Biochemist: Which residue stands out at this site?

Structural biologist: An isoleucine on a loop of the target, a nuclear transport factor 2 family protein from Pseudomonadota. Both chains of our starting antibody Fv converge on it. Every structure here is computed, and every gain, loss or tie is an estimate rather than a measurement.

Biochemist: Here is the target sequence: MSPNATWTEAAGFPYAGTYTSAEEIIANVFQRLATEWTDYQAKTHTFLADGNYVAAFGIYSGVYKITGKAMTASFAHLYRLEDGKIMTMEQYVDSASVMSALA

And the starting Fv: VH: QVQLVQSGAEVKKPGSSVKVSCKASGYTFTDRALHWVRQAPGQGLEWMGVIWASNGKADYNQRFKGRVTITADESTSTAYMELSSLRSEDTAVYYCARLAFSPSEGDYWGQGTLVTVSS VL: DIVMTQTPLSLSVTPGQPASISCRSSRSLVTFYGIEYLHWYLQKPGQSPQLLIYKVSNRYIGVPDRFSGSGSGTDFTLKISRVEAEDVGVYYCSQIYEGTLTFGQGTKLEIK

Backbone model:
């Protein structure tokens, strides 16, 4: 990932926001997923590429530890690359299915 | 409708193990976590751990340091809590519980299982 | 671990009078998305605990409106506007912020 890359989690996702450093991404997204969910997985089933863009489509799954509720949610990640490095990532996700586990 | 029915009272010697069962009915067993909570005579409530029946994984209160094992059998809709290396301080009523987190959920506790540890 | 501290630990109330129980957590219970999983239970003599209030201020079904919960962050309160004989028992606050469930020490409510 480029040092100036941006990483955007969709509005309505529990960890929504745009993060601009590896430290922010780890603290606000990856560590929360690792600690607040059991069996959290992002399984990609389809990739598309055109020019500098790669789109990955898949299914999130997991159980929110606090409530014990499971969810599955469709997602897409849109990557923009320059010189083989990720410059942006944007998440698109079925936030209603994700948030149903928190309620 | 939802019921959590626990196994009966037990008397155990120090150093032995106890395994308490909690049979769930009235809901899809894998849809919710089950918690185990104990209460020593005259004392407050103490959380022991949780199992997510959907994947069989469990987390534990560190105070029990590997003496507790929580399992689930999906085919019988039954969770189990096993406590090893029993001490007199483990004398308590042990509860299983399915907790509510939204207006559409019910909060359900088993009837409790008295475990007495005495020599 | 998050420590939940209740005050008072014992309360003796004349029927018809109000009661208030405080619960303080050692850390803020506000999640990243604003939900606070702070609950209140009543354990009547000889019974399993029963839920009164979930997520700070929501009354569980069948709970009389004389019970109310309030607070945020680290300080939470359960109020009973008019205590009745059936309210006798031990009241517990609980939290499940980081996936671990902890309870306050309990507050025993008695009728004078």
């Amino acid at each position: 990932m480029s040092p100036n890359a941006t990483w955007t989690e969709a509005a309505g996702f529990p960890y929504a926001g745009t993060y601009t450093s590896a430290e922010e991404i780890i603290a606000n997204v990856f560590q929360r997923l690792a600690t607040e969910w059991t069996d959290y997985q992002a399984k990609t089933h389809t990739f598309l590429a055109d020019g500098n863009y790669v789109a990955a489509f898949g299914i999130y799954s997991g159980v929110y530890k606090i409530t014990g509720k499971a969810m599955t949610a469709s997602f897409a990640h849109l990557y923009r690359l320059e010189d083989g490095k990720i410059m942006t990532m944007e998440q698109y996700v079925d936030s209603a299915s994700v948030m149903s586990a928190l309620a | 409708q939802v019921q959590l029915v626990q196994s009966g009272a037990e008397v155990k010697k120090p150093g032995s193990s106890v395994k308490v069962s909690c049979k769930a009915s009235g809901y899809t067993f894998t849809d919710r976590a089950l918690h185990w909570v104990r209460q020593a005579p005259g004392q407050g409530l103490e959380w022991m751990g949780v199992i997510w029946a959907s994947n069989g994984k469990a987390d534990y209160n560190q105070r029990f340091k590997g003496r507790v094992t929580i399992t689930a059998d999906e085919s019988t809709s039954t969770a189990y809590m096993e406590l090893s290396s029993l001490r007199s301080e483990d004398t308590a009523v042990y509860y299983c519980a399915r907790l509510a987190f939204s207006p559409s959920e019910g909060d359900y506790w088993g009837q409790g299982t008295l475990v007495t540890v005495s020599s | 671990d998050i420590v939940m501290t209740q005050t008072p630990l014992s309360l003796s109330v004349t029927p018809g009078q109000p009661a208030s129980i405080s619960c303080r957590s050692s850390r803020s219970l506000v999640t990243f998305y604003g939900i606070e999983y702070l609950h209140w239970y009543l354990q009547k003599p000889g019974q399993s605990p029963q839920l009164l209030i979930y997520k700070v201020s929501n009354r569980y079904i069948g709970v009389p409106d004389r019970f109310s919960g309030s607070g945020s962050g680290t300080d939470f309160t359960l109020k009973i506007s008019r205590v009745e004989a059936e309210d006798v028992g031990v009241y517990y606050c609980s939290q499940i912020y980081e996936g671990t469930l902890t309870f306050g020490q309990g507050t025993k409510l008695e009728i004078k």

Structural biologist: Numbering runs sequentially along each chain. Binder residues carry VH or VL, and the rest are the target's. That isoleucine is Ile66, met by VH Phe101, VL Tyr37 and VL Ile96. The parent sequence is whichever design leads at the time.

Biochemist: How does predicted binding shift, if at all, with VH Ser54Ala?

Structural biologist: It shifts upward, so the swap is kept. This CDR-H2 position only grazes Val63, before and after. Shedding a hydroxyl beside a hydrophobic side chain may help, but the contacts show no clear cause.

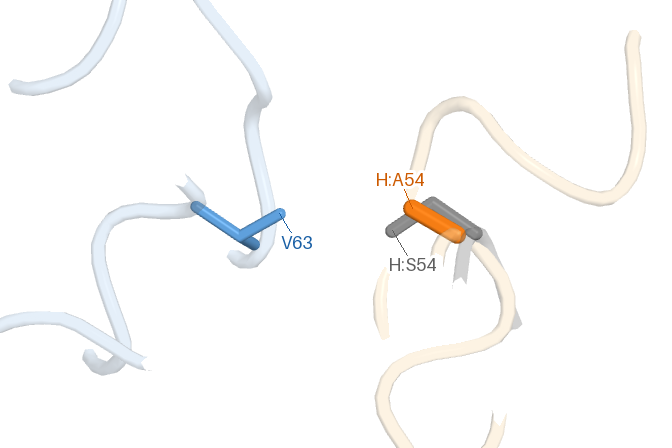
VH Ser54Ala beside target Val63, with the old side chain gray, the new one orange and target residues blue. In every panel, a dashed line is a polar contact in that particular model; some don't hold up in repeat predictions, and the text doesn't count them.

Biochemist: Evaluate VH Arg32Gln: better binder, worse or equivalent?

Structural biologist: A far worse binder, by prediction, so arginine stays. In CDR-H1 it lies against Lys69 despite their shared positive charge. Glutamine removes that repulsion, yet the complex can no longer be modelled with confidence. Arginine's long side chain may supply packing or support the loop, though without a reliable structure that is a guess.

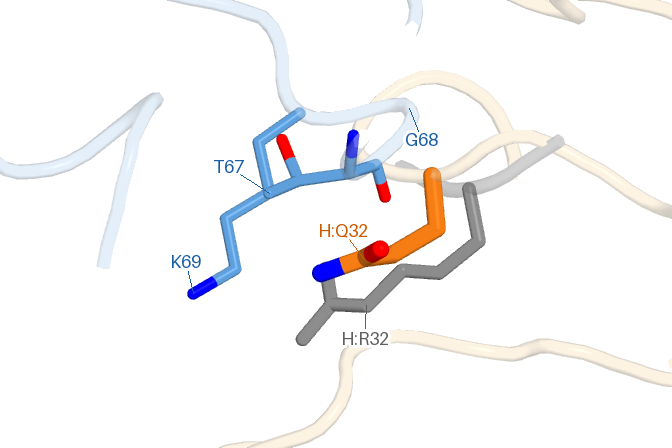
VH Arg32Gln with target Thr67, Gly68 and Lys69.

Biochemist: If the parent sequence acquires VH Glu105Pro + VL Phe32Met, which way would binding move?

Structural biologist: Sharply downward, most likely, and neither swap is kept. In the parent, the CDR-H3 glutamate forms a salt bridge with Lys69, and the CDR-L1 phenylalanine rests on Pro14, Tyr15 and the target's Arg32. The variant yields no trustworthy arrangement. Proline could distort its loop, or flexible methionine could fit poorly, but the effects can't be separated.

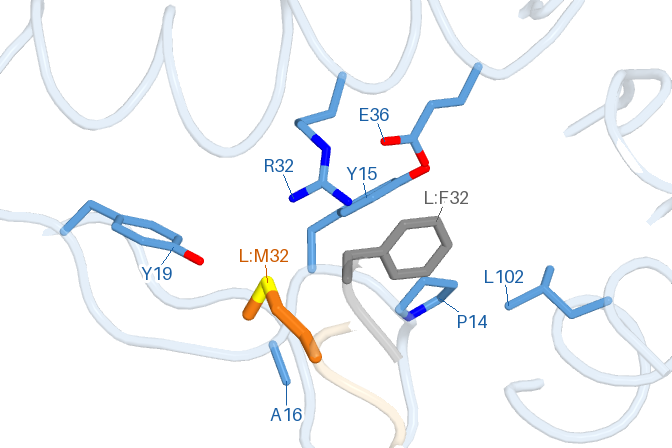
VL Phe32Met, one swap of the pair, with target residues including Pro14, Tyr15 and Arg32.

Biochemist: Is VL Phe32Ile an upgrade or a downgrade?

Structural biologist: A predicted upgrade, and it joins the parent sequence. Isoleucine holds on to Pro14 and Tyr15, leaves the target's Arg32, and reaches Tyr64 and Leu102. Next door, VL Tyr33 gains a hydrogen bond to the Gly12 backbone and contact with Phe13. VH Ser102 meets Ala103, while VH Trp52 loses Val63. I infer that a compact, branched side chain lets CDR-L1 settle better into this hydrophobic patch.

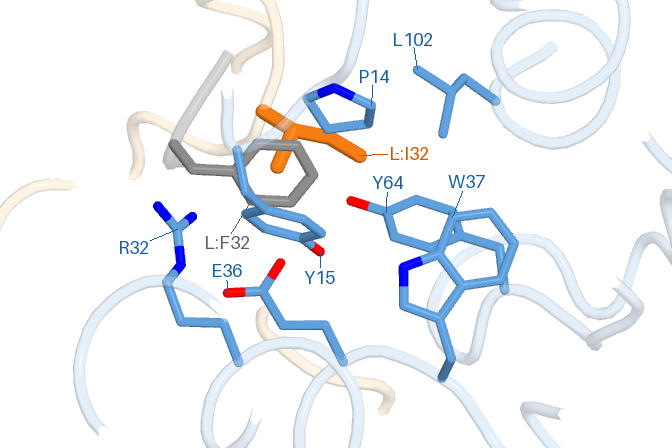
VL Phe32Ile with target residues including Pro14, Tyr15, Tyr64 and Leu102.

Biochemist: Does VH Asp31Glu impair binding?

Structural biologist: No, predicted binding is left intact, and the parent stands. Either acid in this CDR-H1 position merely brushes Gly68 and Lys69. The extra methylene brings no salt bridge with the lysine.

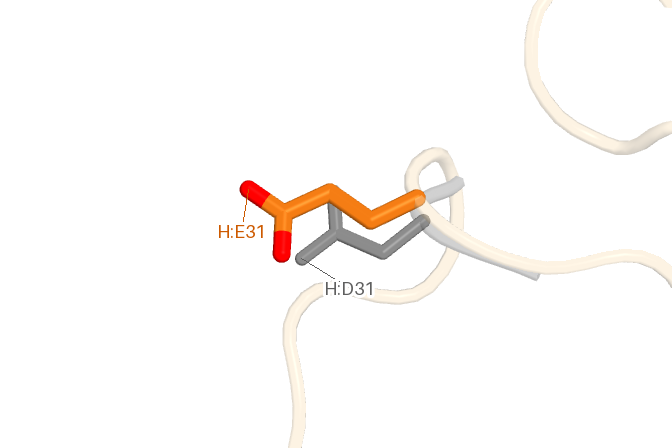
VH Asp31Glu, with no target residue near enough to draw.

Biochemist: Should I prioritize VL Tyr37His when choosing binders to make?

Structural biologist: No, predicted binding falls, so tyrosine stays. This CDR-L1 residue sits against Tyr64 and Ile66 and hydrogen-bonds to the Leu102 backbone. Histidine retains only Ile66. Elsewhere VH Trp52 regains Val63, but VH Asn55 loses its hydrogen bond to Asp39, VH Phe101 loses Thr67, and VH Ser102 loses Ala103. A smaller, more polar ring probably suits this hydrophobic spot poorly.

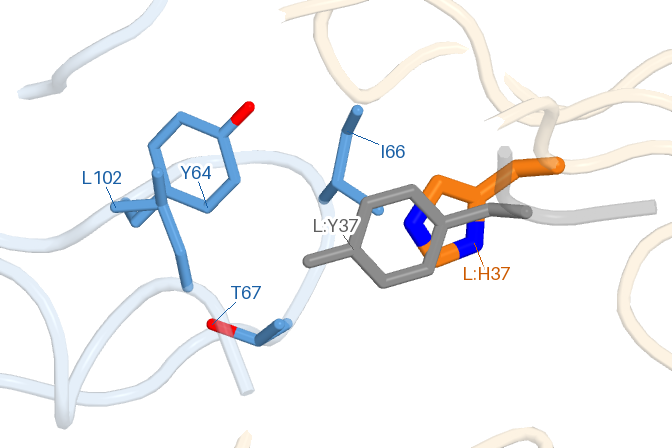
VL Tyr37His with target Tyr64, Ile66, Thr67 and Leu102.

Biochemist: How does the prediction shift with VL Ile32Val + VL Thr100Arg?

Structural biologist: Upward, and both swaps are carried forward. Valine keeps Pro14, Tyr15 and Leu102 but gives up Tyr64. In CDR-L3, neither threonine nor arginine makes lasting contact with the target. The contacts don't account for the gain, and neither swap can take the credit alone.

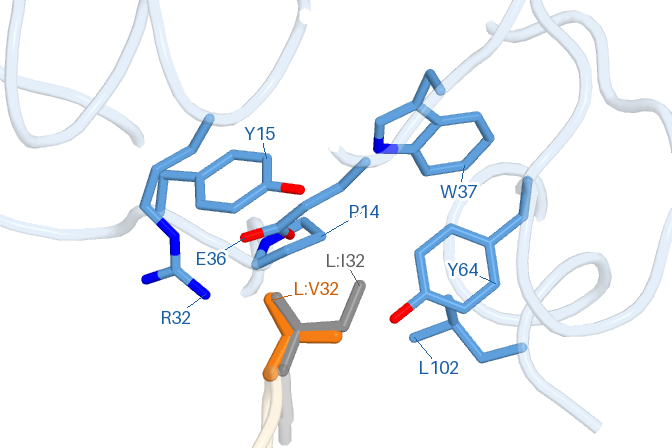
VL Ile32Val, one swap of the pair, with target residues including Pro14, Tyr15, Tyr64 and Leu102.

Biochemist: On this new parent, is VH Asp31Glu better, worse or equivalent?

Structural biologist: Equivalent in the prediction, and again not adopted. Both side chains still only skim Gly68 and Lys69, so the acid's length seems unimportant at this edge of the interface.

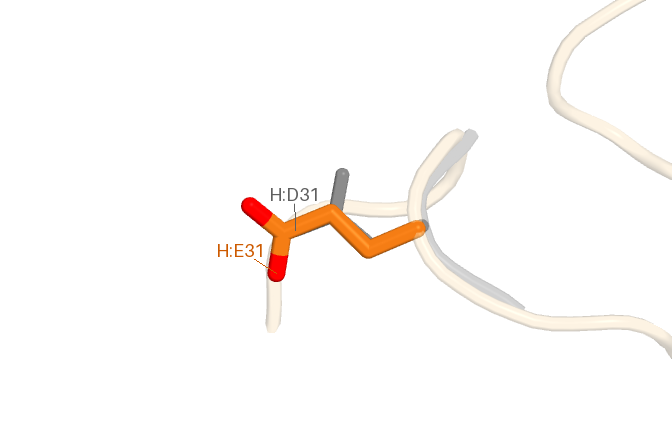
VH Asp31Glu on the updated parent, with no target residue within drawing range.

Biochemist: Suppose the parent takes on VH Glu105Asp. Where would binding go?

Structural biologist: Probably nowhere; the estimate stays flat and glutamate remains. The shorter aspartate still forms the salt bridge with Lys69. VL Glu98 loses a hydrogen bond to Thr35, at no evident net cost.

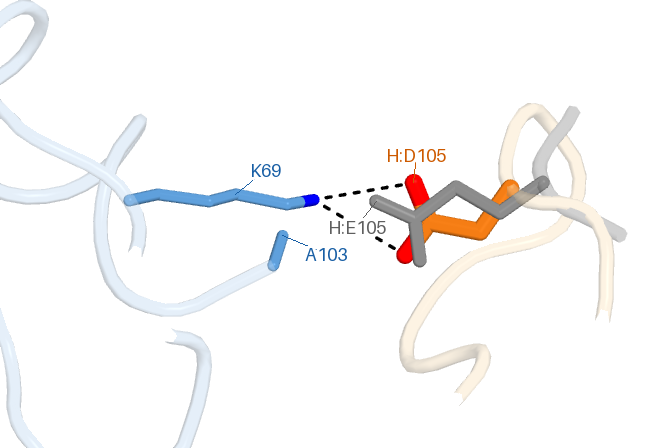
VH Glu105Asp with target Lys69 and Ala103.

Biochemist: Would you call VH Phe101Asn an upgrade or a downgrade?

Structural biologist: A computed downgrade, so phenylalanine stays. From CDR-H3 its ring covers Ile66, Thr67 and Ala103, whereas asparagine reaches only Thr67. A small polar amide is likely a poor substitute for a broad hydrophobic face over the isoleucine.

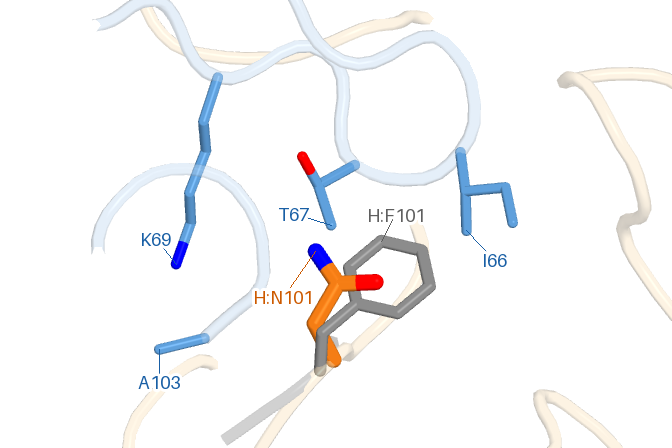
VH Phe101Asn with target Ile66, Thr67, Lys69 and Ala103.

Biochemist: Is binding impaired by VL Thr31Tyr?

Structural biologist: No, it is predicted to hold about level, and the swap isn't taken. Threonine in CDR-L1 hardly reaches Tyr64 and Ile66. Tyrosine presses against both, and against Glu36, with which it also forms a hydrogen bond. Perhaps stripping water from that carboxylate offsets the benefit. Added contacts don't guarantee a better design.

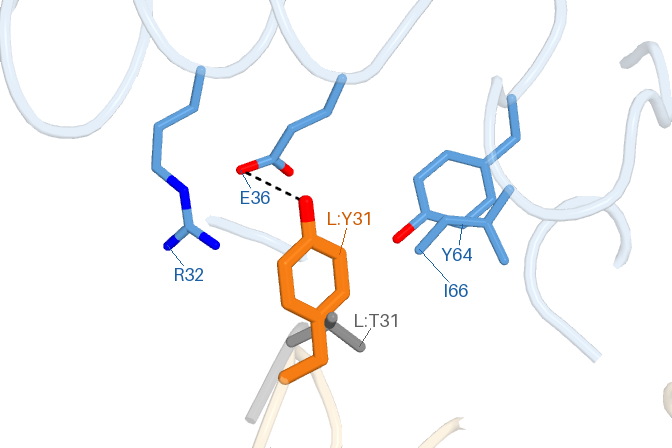
VL Thr31Tyr with target Arg32, Glu36, Tyr64 and Ile66.

Biochemist: Does VL Tyr37Phe deserve priority?

Structural biologist: No particular reason; expected binding is essentially unchanged, and the parent keeps tyrosine. Phenylalanine stays against Ile66 but has no hydroxyl for the Leu102 backbone. That hydrogen bond therefore looks dispensable, which suggests histidine's trouble lies in the size or polarity of its ring.

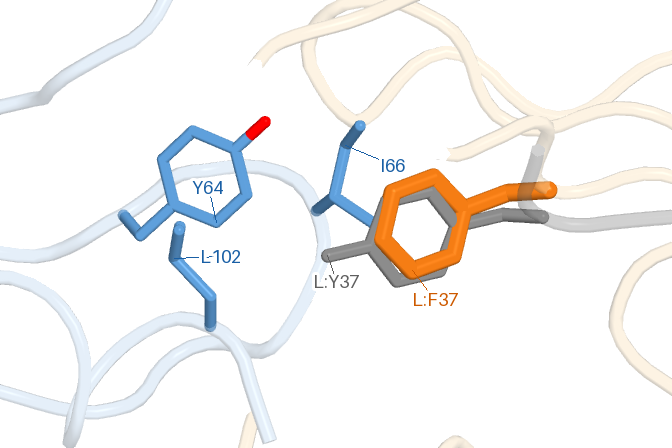
VL Tyr37Phe with target Tyr64, Ile66 and Leu102.

Biochemist: What shift, if any, comes with VH Ala53Leu?

Structural biologist: An upward one in predicted binding, and leucine enters the parent sequence. Neither residue makes steady contact with the target, so the interface offers no direct explanation. Leucine might steady CDR-H2 beside VH Trp52, but that is conjecture.

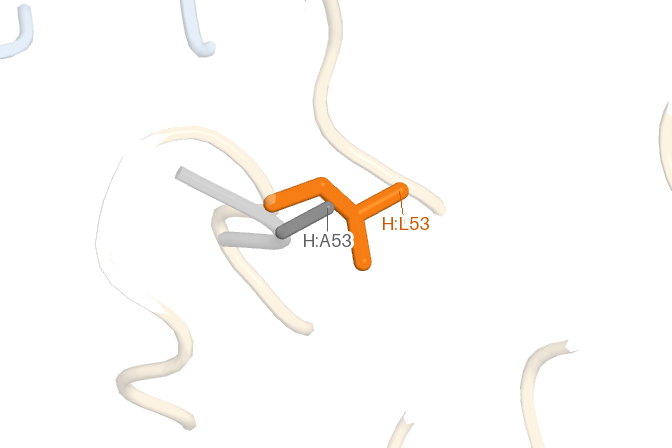
VH Ala53Leu, with no target residue close enough to show.

Biochemist: How do you rate VL Ile96Val: better, worse or equivalent?

Structural biologist: Equivalent as modelled, so isoleucine remains. It leans on Ile66 from CDR-L3, while valine, one carbon smaller, only just reaches it. Close packing from this side apparently adds little.

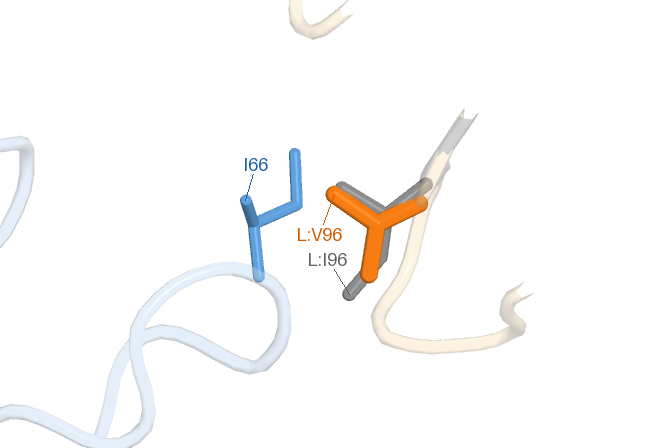
VL Ile96Val with target Ile66.

Biochemist: If the parent gains VH Pro103Glu, which direction would binding take?

Structural biologist: Most likely neither, and proline stays. This CDR-H3 position has no persistent target contact with either residue. The loop seems to tolerate losing proline's rigidity, and the new charge finds no partner on the target.

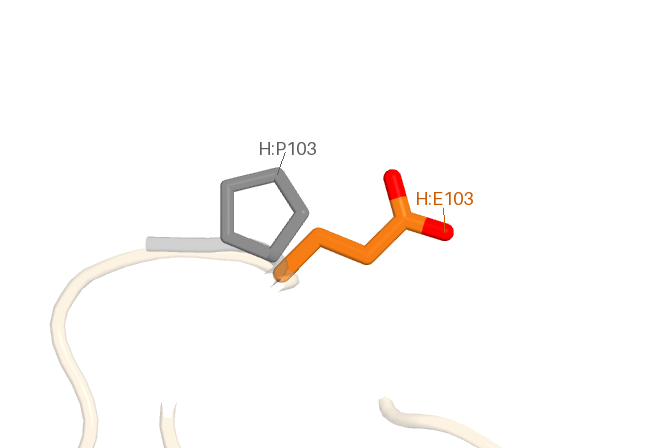
VH Pro103Glu, with no target residue near enough to appear.

Biochemist: Is VH Glu105Tyr a step up or a step down?

Structural biologist: Neither; it's a predicted sideways move and isn't adopted. The Lys69 salt bridge disappears, and tyrosine finds no steady contact. Meanwhile VH Arg32 hydrogen-bonds to the Ala103 backbone, VH Ala33 makes a backbone-to-backbone hydrogen bond with Thr67, and VH Phe101 gains contact with Ala103. These may compensate, or the bridge may be worth little. Either way, its loss alone is unlikely to explain the result for the variant carrying VH Glu105Pro.

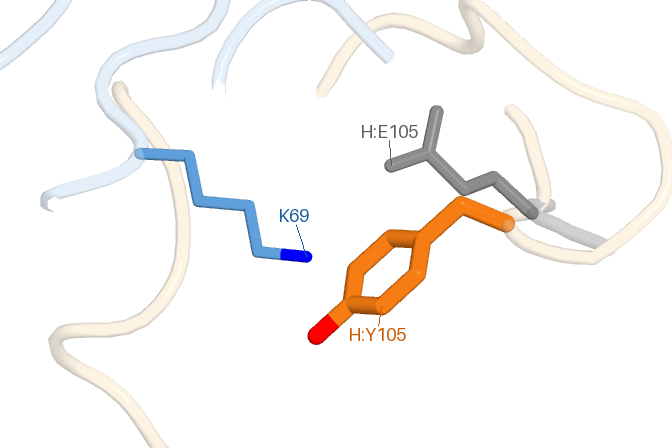
VH Glu105Tyr with target Lys69.

Biochemist: Which design comes out best overall?

Structural biologist: The one carrying VH Ala53Leu + VH Ser54Ala + VL Phe32Val + VL Thr100Arg, relative to the start. It is predicted to bind far better than the starting Fv, and its interface is modelled with confidence.

Its sequence is: VH: QVQLVQSGAEVKKPGSSVKVSCKASGYTFTDRALHWVRQAPGQGLEWMGVIWLANGKADYNQRFKGRVTITADESTSTAYMELSSLRSEDTAVYYCARLAFSPSEGDYWGQGTLVTVSS VL: DIVMTQTPLSLSVTPGQPASISCRSSRSLVTVYGIEYLHWYLQKPGQSPQLLIYKVSNRYIGVPDRFSGSGSGTDFTLKISRVEAEDVGVYYCSQIYEGRLTFGQGTKLEIK

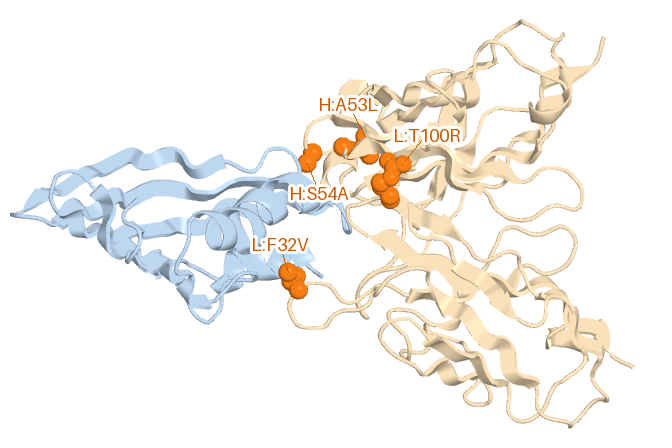
The whole final complex, with the target pale blue, the binder pale orange and side chains that differ from the start as orange spheres.

Biochemist: So what does this target want from a binder?

Structural biologist: The predictions favor hydrophobic aromatic rings around Ile66: phenylalanine at VH 101, and tyrosine or phenylalanine at VL 37. On the Pro14, Tyr15 and Leu102 patch, they favor a compact, branched side chain at VL 32, with VL Tyr33 alongside reaching the Gly12 backbone. Near Lys69 they favor keeping VH Arg32, despite the like charges.

In CDR-H2, VH Trp52 lies against Thr38, Val63 and Lys65, while VH Asn55 hydrogen-bonds to Thr38 and Asp39, and VH Lys57 forms a salt bridge with Asp39. No variant changes those three, so their individual worth is unknown. Beside them, the models prefer leucine at VH 53 and alanine at VH 54, which ends up resting on Val63.

Biochemist: And what should I avoid?

Structural biologist: The predictions argue against smaller polar residues at VH 101 and VL 37, glutamine at VH 32, and the pairing VH Glu105Pro + VL Phe32Met. They show little to gain from a longer acid at VH 31, a new charge at VH 103, tyrosine at VL 31, valine at VL 96, or aspartate or tyrosine at VH 105.